Interviewer: The target is a tautomerase cis-CaaD-like domain-containing protein from leotiomyceta, possibly just one domain of it: MPRWLIQHSPNTLTPEEKSHLAQQITQAYVGFGLPAFYVQVHFIEQPAGTSFIGGEQHPNFVALTIYHLARTMTSDEQRQGFLKRIDAFLTPMFEPKGIDWEYFVTEAPRDLWKINGLAPPAAGSEEEKVWVRENRPVRF

The starting design is a 64-residue minibinder: QSFLDDEEDFQFWLDLFLDEAEEDGLDEEEALEAFLESAELSGQDIKKYQEYADEYFAEQERKR

Where do they meet?

Designer: The binder's first helix lies against target Phe32, Arg71, Met73 and the helix running through Gln78 to Arg85. Its second helix reaches target Gly33, Gly124 and Lys129. All structures and binding effects here are predictions, not measurements.

Interviewer: What happens to binding in the Phe3Leu + Phe17Leu variant?

Designer: It likely goes down. Binder Phe3, in a loop, rests on target Ala28, and Phe17, in the first helix, on target Ala123. With leucines there is no reliable placement. The larger rings may matter, but their effects can't be separated.

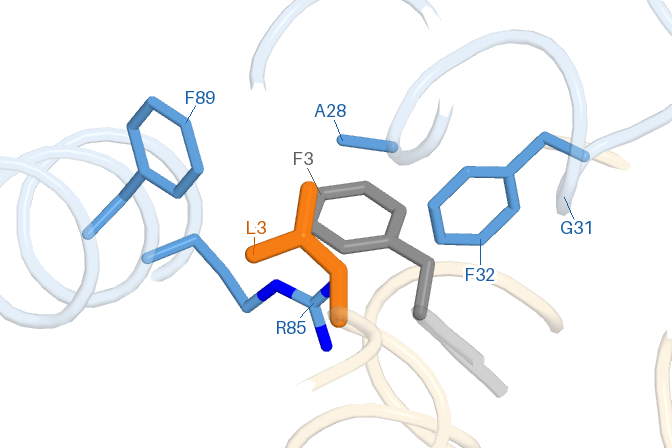
Phe3Leu near target Ala28 and Phe89, with the old side chain gray, the new one orange and target residues blue. Here and below, any dashes link polar atoms that lie close in one sampled model; a bond that most other predictions lack is treated as absent in the text.

Interviewer: Could Phe3Trp + Trp13Val + Ala39Gln cost the binder some of its grip?

Designer: Yes, the predicted grip loosens, and the pose becomes uncertain. Binder Trp13 lies against target Phe32, Phe82 and Arg85, a surface valine is probably too small to cover. Enlarging Phe3 or the second helix's peripheral Ala39 could also contribute.

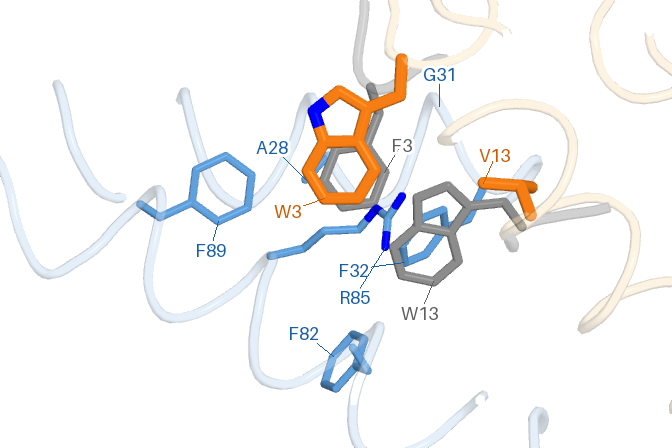
Phe3Trp + Trp13Val beside target Ala28, Phe32, Phe82 and Arg85.

Interviewer: Is Asp9Tyr a gain-of-affinity substitution?

Designer: No, it reduces predicted affinity. Asp9, in the binder's first helix, forms a salt bridge with target Arg85. Neutral tyrosine yields no dependable pose, suggesting that the charge pair helps position the helix.

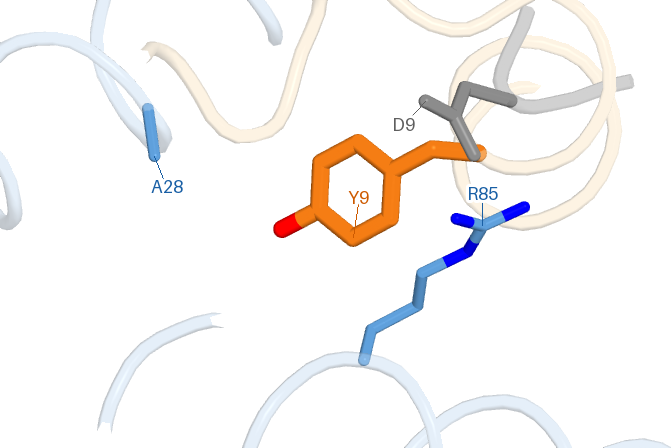
Asp9Tyr with target Ala28 and Arg85.

Interviewer: Characterise the binding outcome of Leu4Val + Phe35His + Glu37Lys.

Designer: Impaired binding is predicted, with the docking unresolved. Binder Leu4 and Phe35 originally touch target Gly31 and Phe32 respectively, while Glu37 pairs with target Lys129. Lysine facing lysine is a plausible problem, though any of the edits could be responsible.

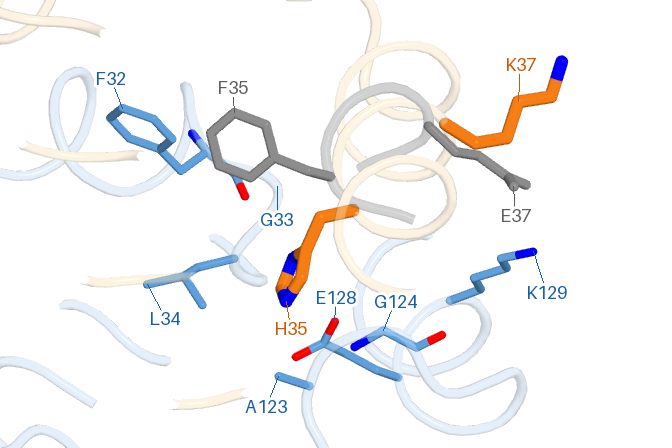
Phe35His + Glu37Lys near target Phe32, Glu128 and Lys129.

Interviewer: What happens to binding with Ser38Asn?

Designer: It likely goes up, and this becomes the baseline. In the second helix, serine sits against target Gly33. Asparagine keeps that contact, reaches target Val132 and hydrogen-bonds to Glu128, apparently thanks to its longer amide side chain. Binder Trp13 also picks up target Tyr29, and binder Leu16 engages target Arg71.

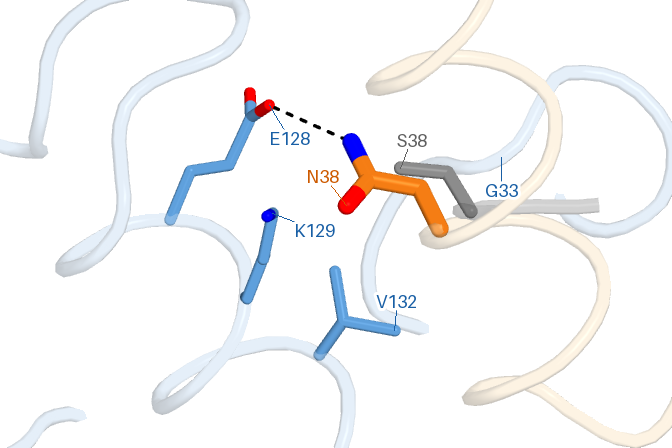
Ser38Asn among target Gly33, Glu128 and Val132.

Interviewer: Could Glu20Asn cost the binder some grip?

Designer: Yes, the modelled grip loosens. In this baseline, first-helix Glu20 forms salt bridges with target Arg71 and Arg110. Shorter, uncharged asparagine cannot replace them, which may be why no convincing complex emerges.

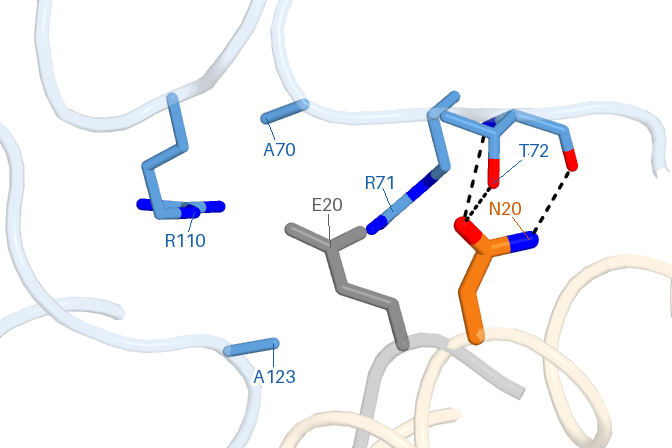
Glu20Asn near target Arg71, Arg110 and Ala123.

Interviewer: Does Phe12Gln gain affinity?

Designer: No, computed affinity falls. Phe12, in the first helix, spreads across target Gln78, Gly81, Phe82 and Arg85. Glutamine keeps Gly81 and hydrogen-bonds to the Gln78 backbone but loses Phe82 and Arg85. The polar bond seems a poor trade for broad aromatic packing.

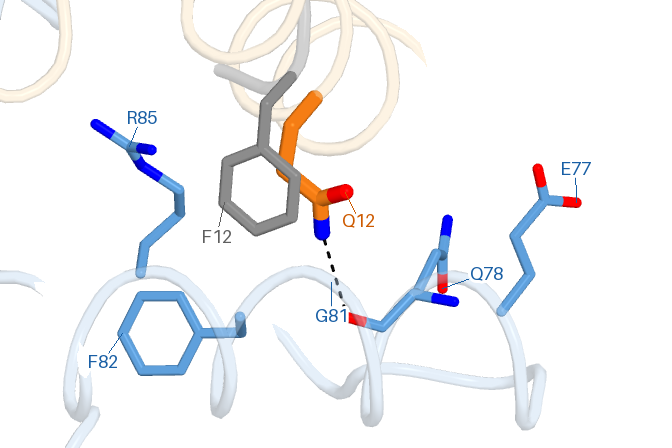
Phe12Gln against target Gln78, Gly81, Phe82 and Arg85.

Interviewer: Characterise the outcome of Gln1Met + Gln44Leu.

Designer: Binding is expected to suffer. Both loop positions behave as before, with residue 1 grazing target Ala28 and residue 44 against target Gly31, so local contacts don't explain it. Elsewhere, binder Trp13 loses target Tyr29, and binder Leu16 loses target Arg71.

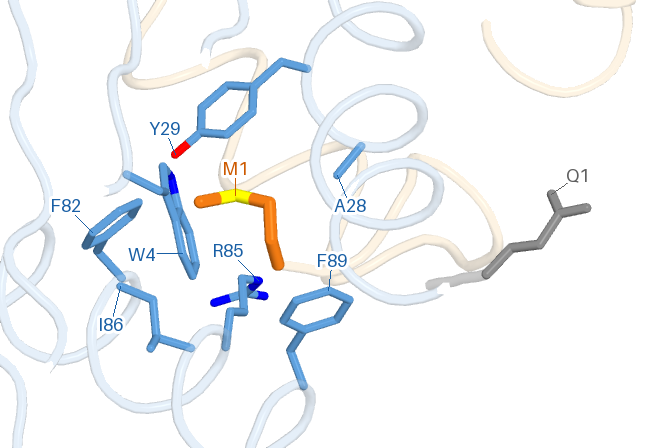
Gln1Met, with the old binder laid onto the new pose, near target Ala28, Tyr29 and Phe89.

Interviewer: What happens in the Trp13Tyr + Asp24Asn + Leu41Ala variant?

Designer: Binding likely goes up, and all three edits join the baseline. Tyrosine stays on target Phe32, exchanging Tyr29 and Phe82 for Gly31. Binder Asn24 preserves the hydrogen bond to target Ala123's backbone, while second-helix Ala41 keeps target Val132 and Arg133 but releases Lys129. Binder Phe12 gains target Phe32, yet several contacts disappear, so the cause is unclear.

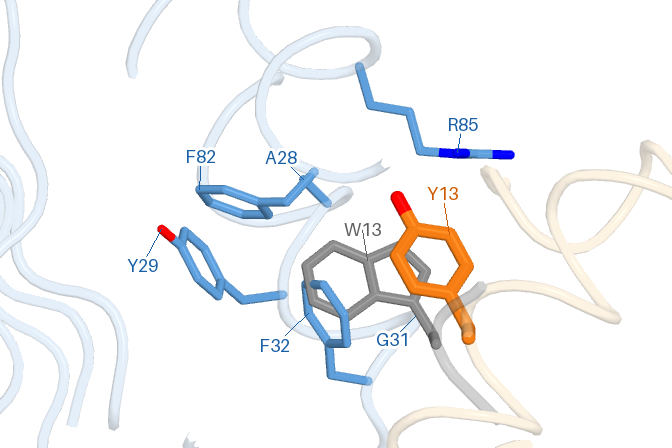
Trp13Tyr beside target Tyr29, Gly31, Phe32 and Phe82.

Interviewer: Could Asp15Ser weaken the grip?

Designer: No, the predicted grip tightens, and serine is carried forward. This first-helix position gives up a hydrogen bond to target Gln78 and now only brushes it. Meanwhile, binder Tyr13 gains target Arg85, and binder Phe17 gains target Gly124. Perhaps a small, neutral residue lets the helix settle better.

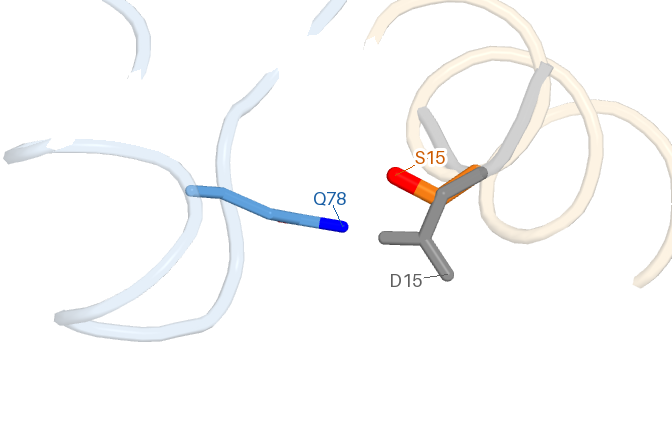
Asp15Ser next to target Gln78.

Interviewer: On this baseline, is Glu20Asn a gain-of-affinity substitution?

Designer: Yes, predicted affinity improves, and the edit is kept. Here binder Glu20 touches target Arg71 and Ala123 without its earlier salt bridges. Asparagine stays against Arg71 and hydrogen-bonds to target Thr72's backbone, while binder Leu16 gains target Met73. With the charge pairs already gone, there is presumably less to lose.

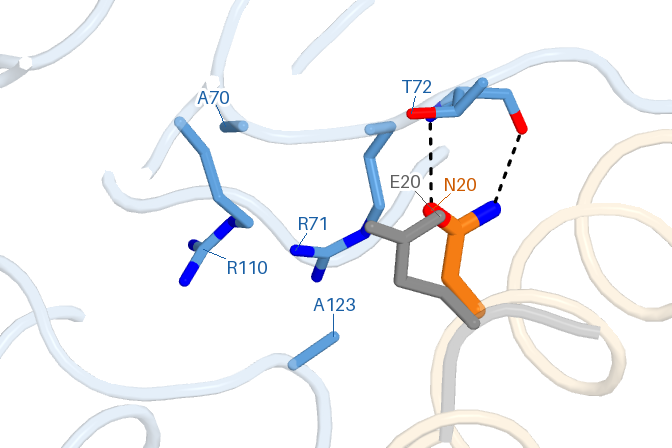
Glu20Asn with target Arg71, Thr72 and Ala123.

Interviewer: Characterise the outcome of Phe12Ala + Glu23Leu + Ala41Tyr.

Designer: Severely impaired binding is predicted, without a trustworthy pose. Alanine removes the ring spanning target Phe32 and the Gln78 to Arg85 helix, a likely cost given Phe12Gln. Binder Glu23 only skims target Thr74, while tyrosine at 41 might crowd target Val132 and Arg133. No edit's share is isolated.

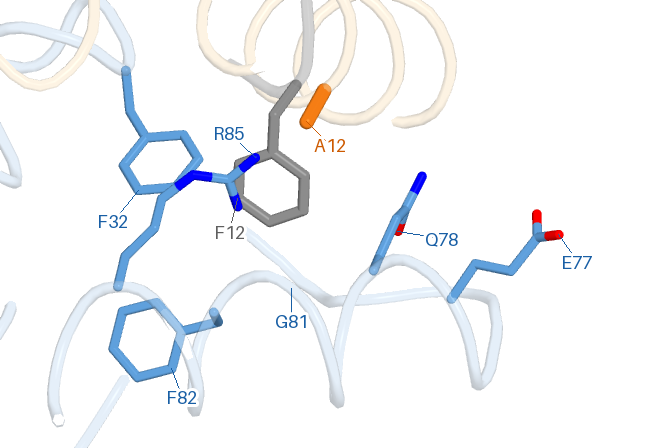
Phe12Ala facing target Phe32, Gln78, Phe82 and Arg85.

Interviewer: What happens to binding with Ala21Val + Phe35His + Gln44Trp?

Designer: It likely drops sharply. Binder Val21 gains packing against target Ala123, and Trp44 against target Val30, while His35 stays as marginal as phenylalanine. Binder Asn24 loses target Ala122, and binder Ala41 loses target Val132, but these shifts hardly explain so large a fall.

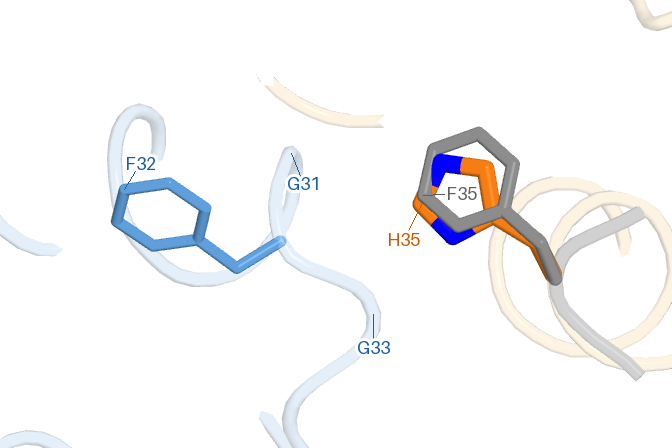
Phe35His near target Gly31, Phe32 and Gly33.

Interviewer: Could Asp9Gln + Tyr13Trp + Ala34Gln cost some grip?

Designer: Yes, the computed grip loosens greatly, leaving the binder's position in doubt. Gln9 lacks the charge that pairs with target Arg85, and Gln34 adds bulk where the second helix meets target Gly124. Either could hurt, as could restoring tryptophan beside target Phe32, although earlier baselines accommodate it.

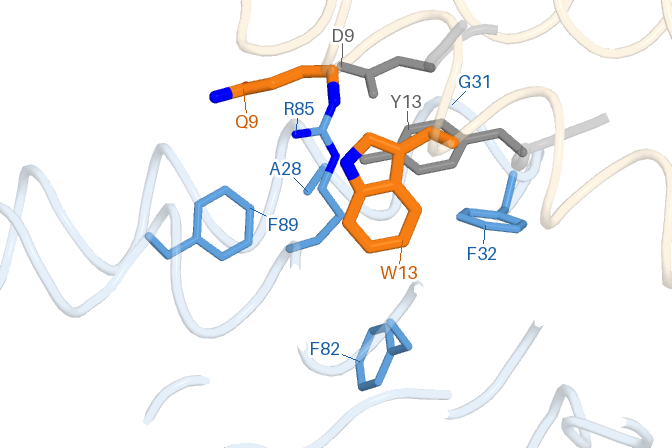
Asp9Gln + Tyr13Trp near target Gly31, Phe32 and Arg85.

Interviewer: Does Leu16Ile + Asn24Gln gain affinity?

Designer: No, predicted affinity is about the same, so the baseline stays. Isoleucine, similarly hydrophobic, keeps leucine's contacts with target Phe32, Met73 and Gln78. Binder Gln24 loses the backbone hydrogen bond to target Ala123 but lies against it and Ala122, which may compensate.

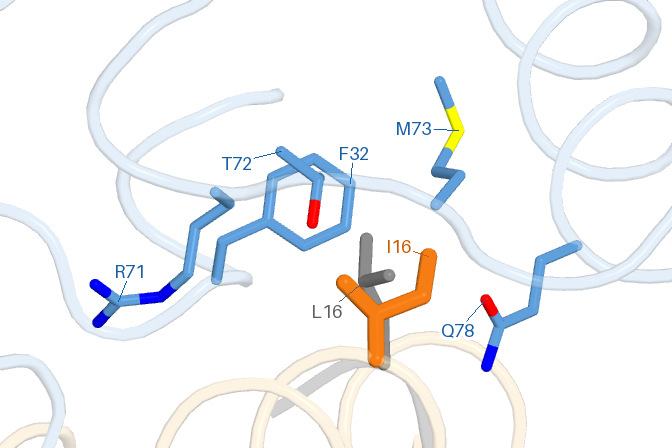
Leu16Ile among target Phe32, Met73 and Gln78.

Interviewer: Characterise the outcome of Tyr13Phe + Leu16Val.

Designer: Improved binding is predicted, and both edits are kept. Binder Phe13 retains target Gly31 and Phe32 and trades Arg85 for Ala28, a nonpolar patch that may suit a ring without a hydroxyl. Val16 keeps leucine's partners, and binder Phe3 gains target Ala28 and Phe89. Neither edit can be credited alone.

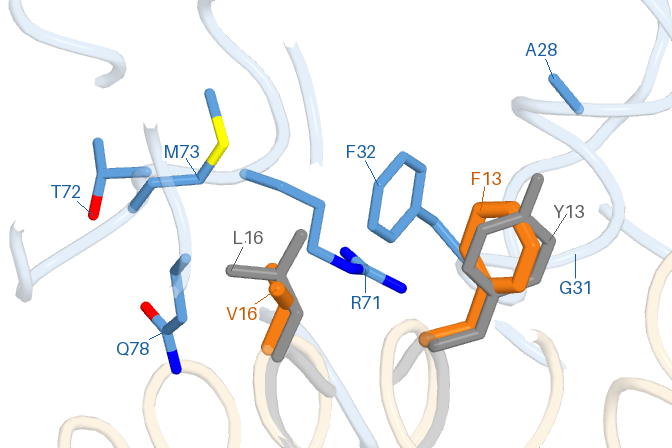
Tyr13Phe + Leu16Val beside target Ala28, Phe32, Met73 and Gln78.

Interviewer: Which design is best overall?

Designer: That variant, predicted to bind far better than the start, with a confidently modelled interface. It carries Trp13Phe + Asp15Ser + Leu16Val + Glu20Asn + Asp24Asn + Ser38Asn + Leu41Ala: QSFLDDEEDFQFFLSVFLDNAEENGLDEEEALEAFLENAEASGQDIKKYQEYADEYFAEQERKR

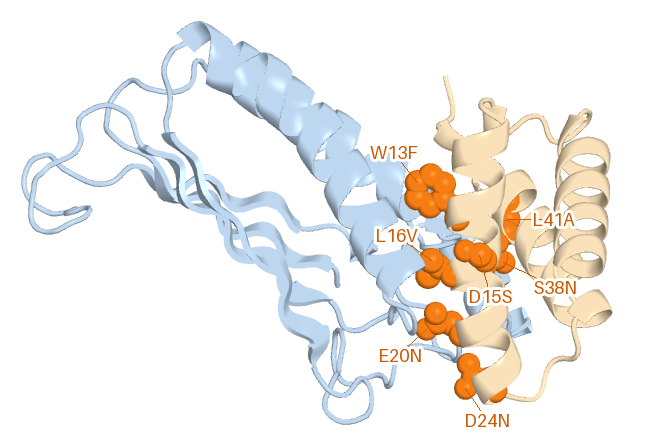
The final complex, with the target pale blue, the binder pale orange and side chains that differ from the start as orange spheres.

Interviewer: What does this target want from a binder?

Designer: The predictions favor a hydrophobic first-helix face around target Phe32: phenylalanine at binder positions 12 and 13, and a branched aliphatic residue at 16. Beside it, they favor an acid at 9 for target Arg85 and a small serine at 15. Asparagines supply hydrogen bonds, from 38 to target Glu128 and Gly33, and from 20 to target Thr72. Asparagine at 24, rings at 3 and 17, alanines at 34 and 41, and glutamate at 37 also look useful, though that evidence comes only from combined edits.

They disfavor removing the ring at 12 or the charge at 9, and possibly adding bulk against target Gly124 or a positive charge opposite target Lys129. Context matters too: at binder position 20, the predictions favor asparagine only once glutamate no longer forms its salt bridges.